User: The target is a CheW-like domain-containing protein from Spirulina.

Target sequence: MDRDRSSTLQAHQIVCLADPQARLYAEVIQVMPQRQTCWVRPTLLVVADQVYNLDHCPDIIWPIAGFRPALDTEVIPLLGNTAASPLGCQYLRQFLHRLT

Starting minibinder: SLSPREERLAKRLEELIKYMEENMGVKVQGELSLEELIKFARANLARMSEEQLMQIFRDKPEFAELVMELAKDDGEFSEKVARALEEVAREQ

Backbone model:
Amino acid sequence: MDRDRSSTLQAHQIVCLADPQARLYAEVIQVMPQRQTCWVRPTLLVVADQVYNLDHCPDIIWPIAGFRPALDTEVIPLLGNTAASPLGCQYLRQFLHRLT
Amino acid sequence: SLSPREERLAKRLEELIKYMEENMGVKVQGELSLEELIKFARANLARMSEEQLMQIFRDKPEFAELVMELAKDDGEFSEKVARALEEVAREQ
Repeated sequence: MDRDRSSTLQAHQIVCLADPQARLYAEVIQVMPQRQTCWVRPTLLVVADQVYNLDHCPDIIWPIAGFRPALDTEVIPLLGNTAASPLGCQYLRQFLHRLT
Repeated sequence: SLSPREERLAKRLEELIKYMEENMGVKVQGELSLEELIKFARANLARMSEEQLMQIFRDKPEFAELVMELAKDDGEFSEKVARALEEVAREQ
């Protein structure tokens, strides 16, 4: 493998950051290659069988290496199944904290 | 290199972003240039509710001028900032 997949990320792309408990989907707003980070806008968080809408949550700046491009086939089914919960941003903060 | 004025602006923006990290769920890993600080702060503030802006102005009234400046060229954002400031003033 000649290069890190995350080094090809571009603005407007949907990307995924995951650990064993959760998957974060976010839109890339801007890539900062000199610092190896990207500015992303959280979109969905999947925890177990629950999908949380994150469109009210703040943007984040995060290391680029953890992200992979998201497949359309994995994102489209999630858009119709979001849980009505105000806790999405709290769960997002917990998820990011575990990865620090 | 930054001018002294630009350095002061960057420090003020870093303080505002740190407040947002501690209180609003914003998360920043790594350092940002002045241009990136301006764009990132503006984008996050513009997406906040009026109530979130009110909390900033209650907790940190010294940020009011900076937030007004960040919002000045975006009519919808400016109006929301003005409403938040008016409401906080009315509570006083």

Expert: The structures and binding outcomes here are all computed predictions that experiments would have to confirm.

User: The first round swaps K27→A in the binder's first strand. What happens?

Expert: Predicted binding is stronger. K27 lies against the target's I60, W62 and L96. Alanine keeps only the I60 contact, along with the backbone hydrogen bond to the target's I61. Strand pairing needs no long side chain, and a flexible, charged lysine may be awkward beside these hydrophobic residues. This design becomes the current lead.

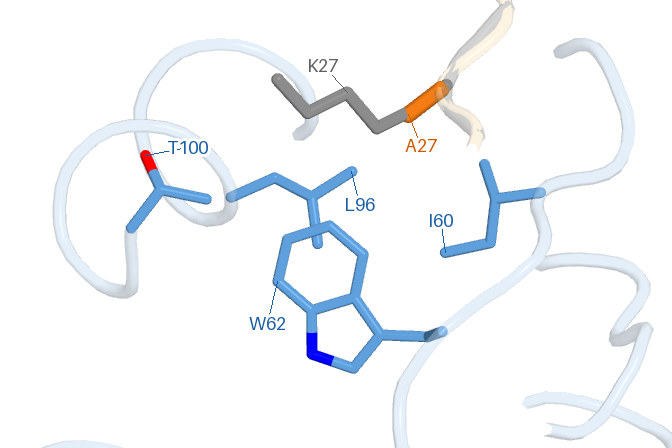
K27→A beside the target's I60, W62 and L96, with the old side chain gray, the new one orange and target residues blue. These views use one predicted model apiece and draw its polar contacts as dashes; the text goes by what most predictions agree on, which may be fewer bonds.

User: What about M24→F in the binder's first helix?

Expert: Predicted binding is about the same. Methionine only grazes the target's P58, and phenylalanine brushes P58 and R93, apparently too lightly to matter. The swap is not kept.

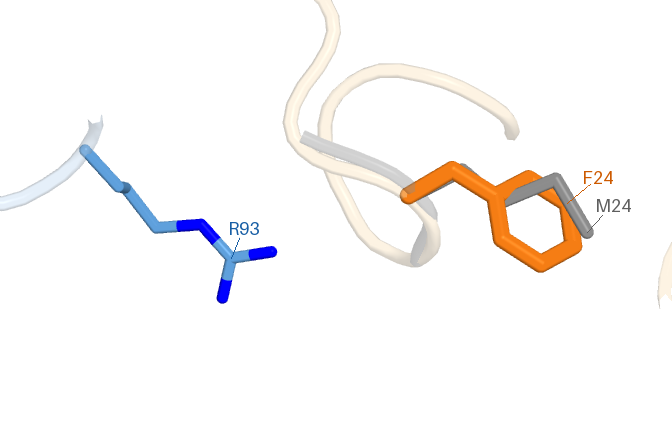
M24→F near the target's R93.

User: And E22→Q in that helix, with V28→L in the strand?

Expert: This design is less likely to bind, by the model. Glutamine loses E22's faint contact with the target's R93, while leucine rests more fully on the target's I61 than valine does. Removing a charge near arginine could hurt, as could losing valine's preference for strands, but the effects cannot be separated. Both swaps are dropped.

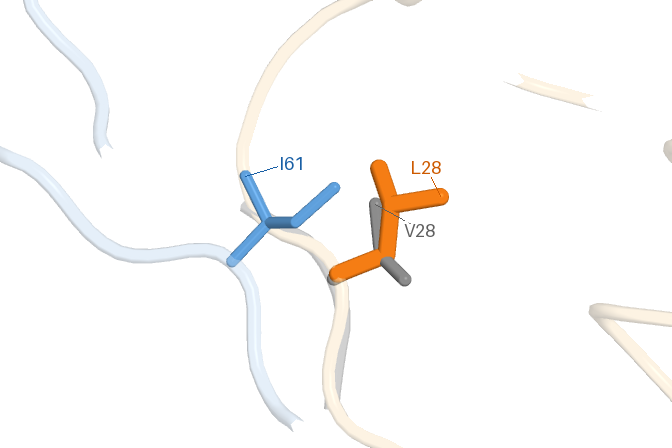
V28→L beside the target's I61.

User: Next come L32→Y in a binder loop and R47→W in its second helix.

Expert: Predicted binding is much weaker. Tyrosine keeps leucine's contact with the target's I61, reaches M32 and R35, and hydrogen-bonds to T37. Tryptophan stays against the target's R41 and picks up H56, but gives up arginine's salt bridge with D59 and its hydrogen bonds to the D55 and C57 backbone. That loss is a plausible cause, though the pair leaves it unproven. Neither swap stays.

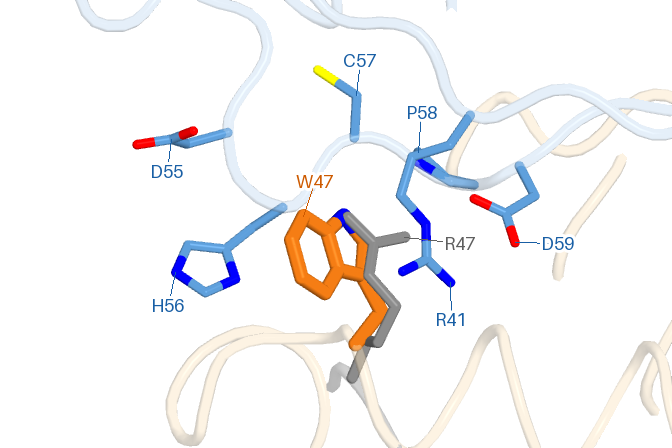
R47→W by the target's R41, D55, H56, C57 and D59.

User: How does F40→W fare, also in the second helix?

Expert: By the model, it is far less likely to bind. Phenylalanine nestles among the target's W39, D59, I60 and I61, whereas tryptophan retains only W39 and I61. The larger ring probably cannot settle into the same space, and new contacts from the binder's A27 and K39 do not compensate. F40 remains.

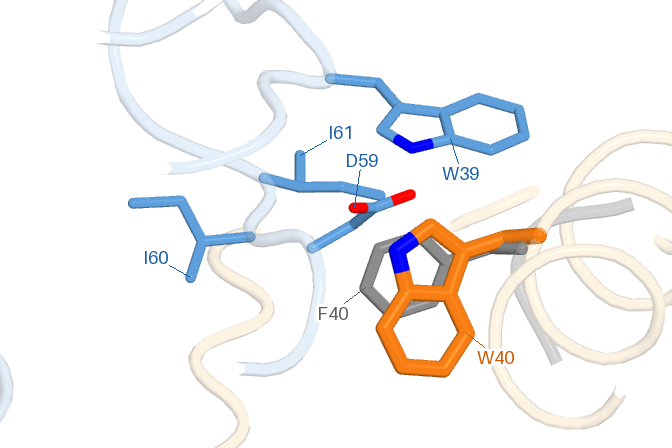
F40→W among the target's W39, D59, I60 and I61.

User: What does E36→A do, a turn earlier in that helix?

Expert: It weakens predicted binding. Glutamate lies along the target's M32 and forms a salt bridge with R35. Alanine hardly reaches M32, although the binder's L32 now meets it. This suggests the position benefits from a side chain that can make a polar contact, and the swap is dropped.

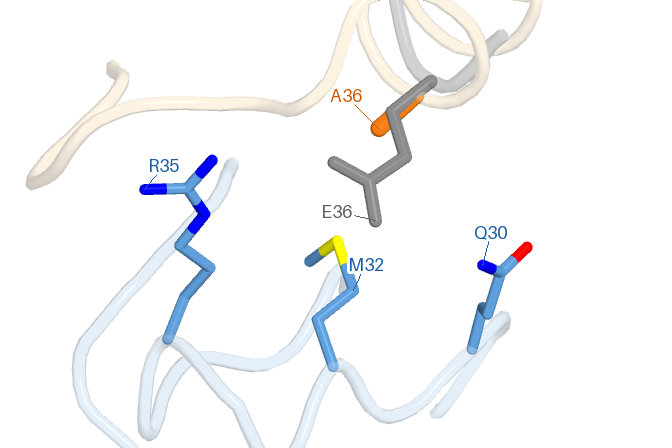
E36→A near the target's Q30, M32 and R35.

User: Suppose the binder takes E21→D in the first helix together with R47→E.

Expert: Predicted binding falls a long way. Aspartate loses E21's light touch on the target's R93, and E47 has no lasting contact with the target at all. An acid facing the target's D55 and D59 would be repelled and could not donate arginine's hydrogen bonds. That makes R47→E the likelier cause, though it is not isolated. Both are discarded.

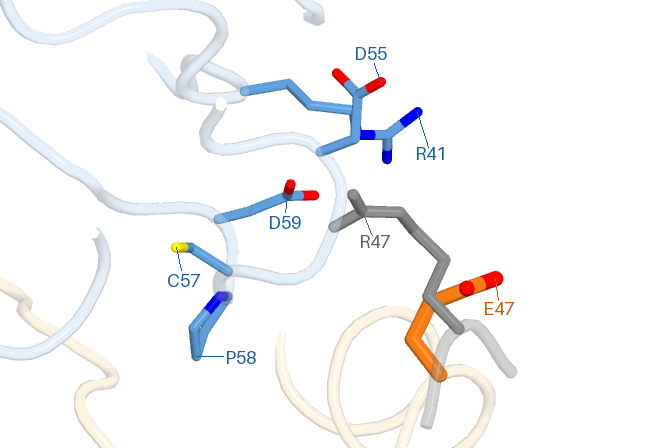
R47→E near the target's R41, D55, C57 and D59.

User: What about G25→E, in the loop before the binder's strand?

Expert: The design is about as likely to bind, by the model. Glycine skims the target's P58, while glutamate leans on both P58 and R93. The added contact brings no clear gain, so glycine stays.

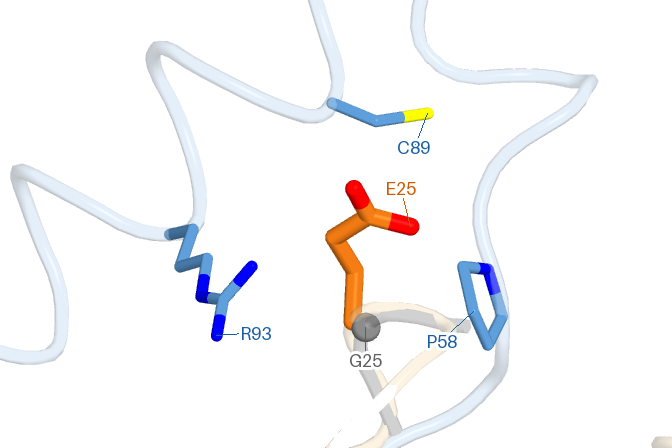
G25→E beside the target's P58 and R93.

User: And R47→F on its own?

Expert: Predicted binding is far weaker. Phenylalanine merely brushes the target's D55, H56 and C57, with none of arginine's salt bridge or hydrogen bonds. This lone swap shows that R47 matters, probably because the target's loop offers an acid and backbone oxygens that suit a positively charged donor. Arginine is retained.

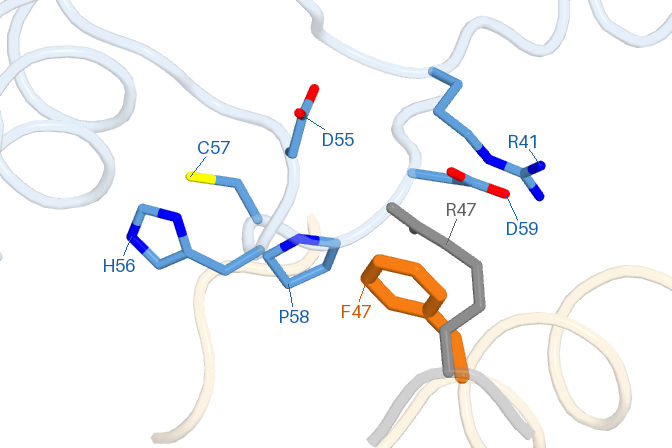
R47→F by the target's R41 and the loop from D55 to D59.

User: How about A43→I in the binder's second helix?

Expert: It is much less likely to bind, by the model. Both residues sit against the target's W39, and the binder's K39 even gains a hydrogen bond to the target's Q30, so the contacts do not explain the drop. A branched side chain may be too bulky where the helix comes this close. Alanine stays.

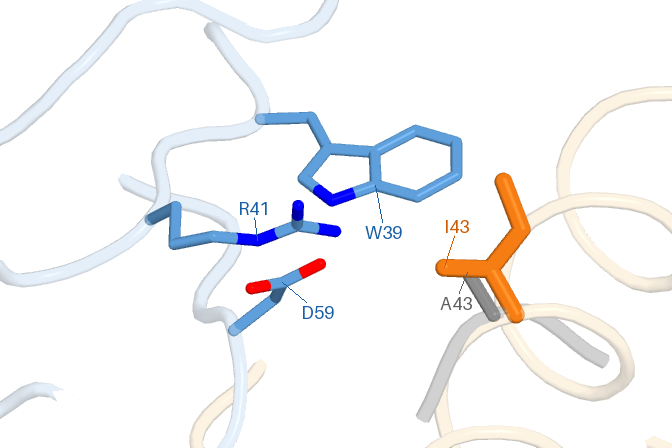
A43→I near the target's W39, R41 and D59.

User: What happens with E31→D, in the loop after the binder's strand?

Expert: Predicted binding is essentially unchanged. Either residue hydrogen-bonds to the target's R35 through its own backbone, so side-chain length seems unimportant. The swap is not adopted.

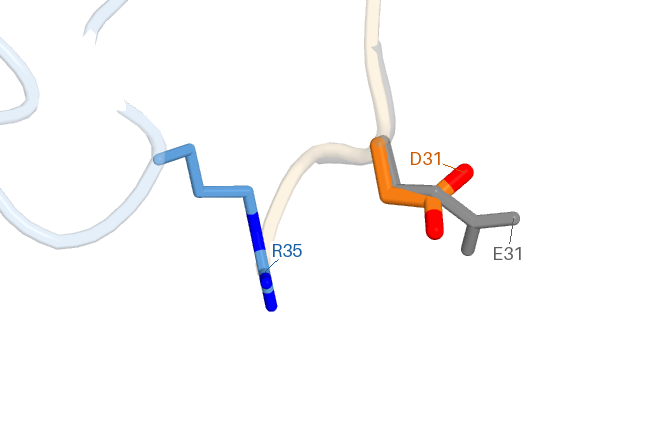
E31→D beside the target's R35.

User: This round pairs E22→H in the first helix with Q29→S in the strand.

Expert: The model finds binding about as likely as before. Histidine loses the slight contact with the target's R93. Serine, like glutamine, bonds backbone to backbone with the target's I61 and rests against W62 and P63, so the strand pairing survives. The current lead stands.

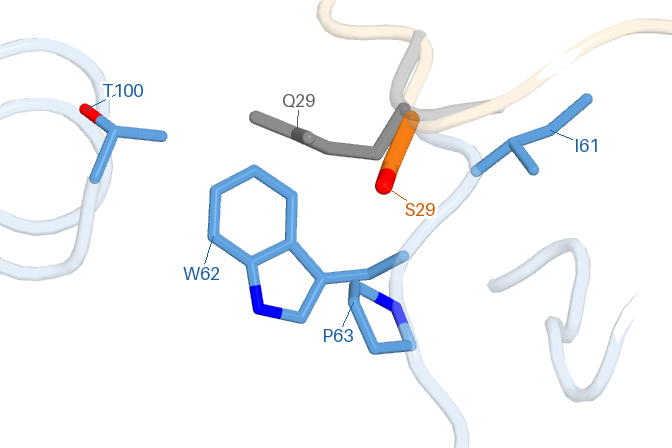
Q29→S by the target's I61, W62 and P63.

User: And M24→L in the binder's first helix?

Expert: Predicted binding holds level. Leucine grazes the target's P58 just as methionine does. Together with the phenylalanine result, this suggests a peripheral position that accepts various hydrophobic residues. M24 stays.

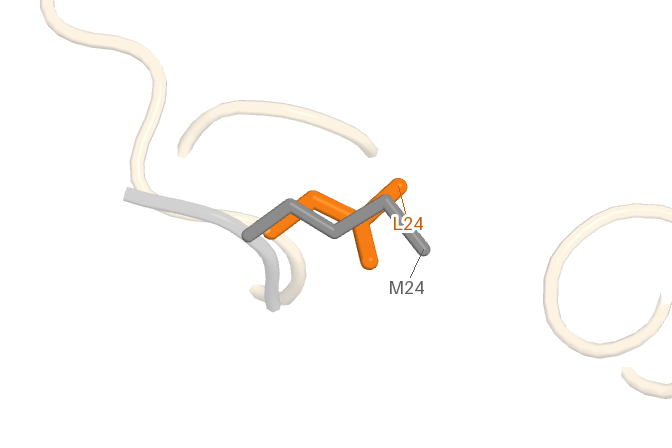
M24→L, with no target residue close enough to be drawn.

User: What does R47→Y give?

Expert: Much weaker predicted binding, with the binder in a different pose. Tyrosine hydrogen-bonds to the backbone of the target's P58 and lies against P58, I60, R93 and L96, while arginine's links to D55, C57 and D59 are gone. R47 may therefore help fix the binder's orientation. The swap is rejected.

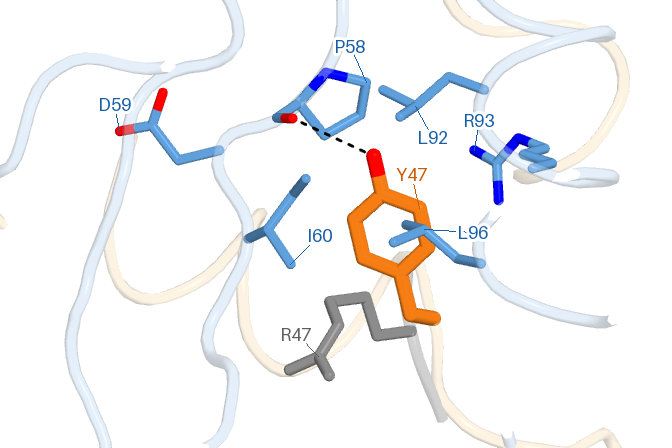
R47→Y, with the old binder laid onto the new pose, near the target's P58, I60, R93 and L96.

User: Now take L32→I in the binder's loop with E36→D in its second helix.

Expert: This design is more likely to bind, by the model. Isoleucine keeps the target's I61 and adds M32. Aspartate trades glutamate's contacts with M32 and R35 for a hydrogen bond to the target's Q30. Meanwhile the binder's E31 settles against R35, and its backbone bonds to the target's T37.

A salt bridge from position 36 is thus dispensable here, perhaps because this corner fits together better. Neither swap can take the credit alone, and both enter the current lead.

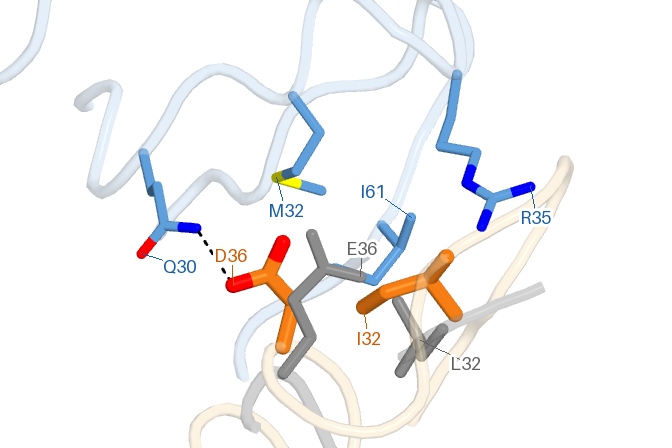
L32→I and E36→D among the target's Q30, M32, R35 and I61.

User: What about N44→S in the second helix?

Expert: Predicted binding weakens. Asparagine touches the target's D59 and hydrogen-bonds to its backbone, while serine makes no consistent contact. It is probably too short to bridge the gap, so N44 is kept.

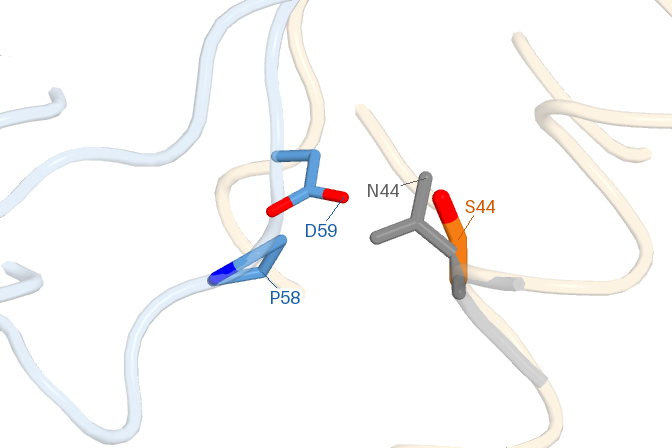
N44→S near the target's P58 and D59.

User: How do Q29→N in the strand and E31→K in the following loop fare?

Expert: They leave predicted binding about where it is. Asparagine preserves the pairing with the target's I61 and the contacts with W62 and P63. Lysine loses the salt bridge that E31 makes with the target's R35 in the current lead, yet still lies against R35 and keeps the backbone bond to T37. The backbone may matter more than the charge here. Neither swap is carried forward.

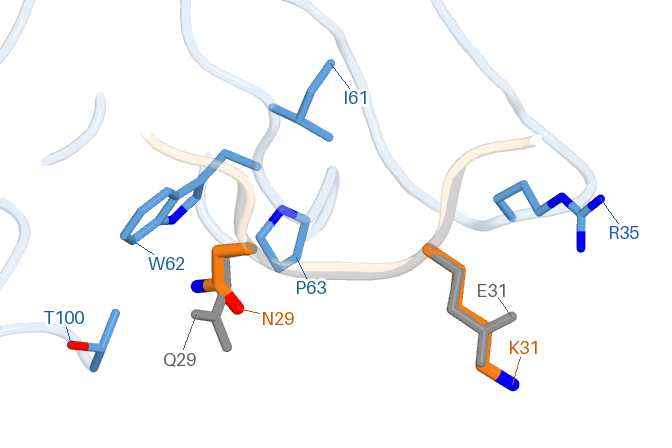
Q29→N and E31→K by the target's R35, I61, W62 and P63.

User: And I32→L in the loop, with M68→K in the binder's fourth helix?

Expert: By the model, binding becomes less likely. Leucine keeps the target's I61 but loses M32, and the binder's E31 no longer rests on R35 or bonds to T37. Position 68 stays clear of the target either way. This points toward isoleucine helping to shape the loop, although lysine could also disturb the binder's own fold. Both swaps are dropped.

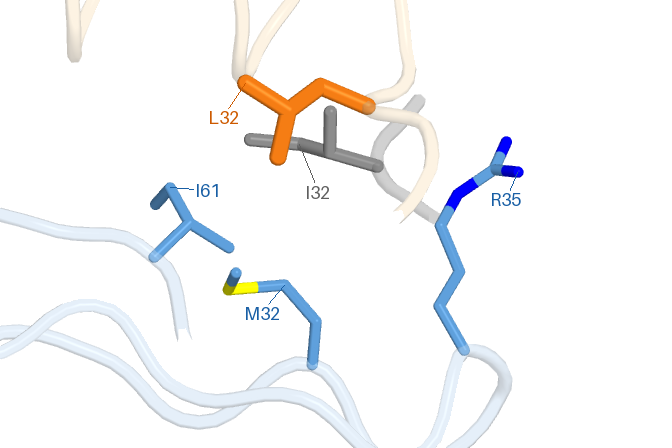
I32→L near the target's M32, R35 and I61.

User: Which design is best overall?

Expert: The one carrying K27→A, L32→I and E36→D. Its predicted binding is far stronger than the starting design's, and its interface is modelled with confidence.

Final sequence: SLSPREERLAKRLEELIKYMEENMGVAVQGEISLEDLIKFARANLARMSEEQLMQIFRDKPEFAELVMELAKDDGEFSEKVARALEEVAREQ

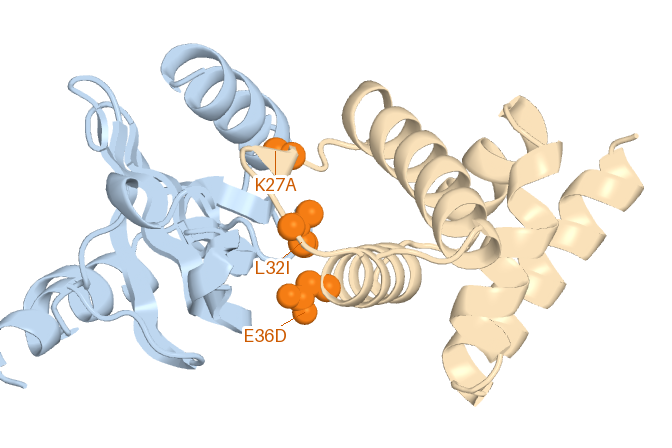
The final complex, with the target pale blue, the binder pale orange and the side chains that differ from the start as orange spheres.

User: So what does this target want from a binder?

Expert: The predictions favor a binder strand paired with the target's I61 through the backbone of positions 27 and 29, with a small alanine at 27 and a choice of polar residues at 29.

They also favor a closely fitted second helix. The binder's F40 sits among the target's W39, I60 and I61, and little A43 lies against W39. N44 reaches the target's D59 backbone, while R47 supplies a salt bridge to D59 and hydrogen bonds to the D55 and C57 backbone. Between strand and helix, I32 against the target's M32 and I61 is favored in combination with D36 bonding to Q30.

Binder positions 24, 25 and 31 tolerate the changes tried, with no predicted gain. The predictions argue against extra bulk at 40 or 43, alanine at 36, shortening 44 to serine, and any of the tested replacements for arginine at 47.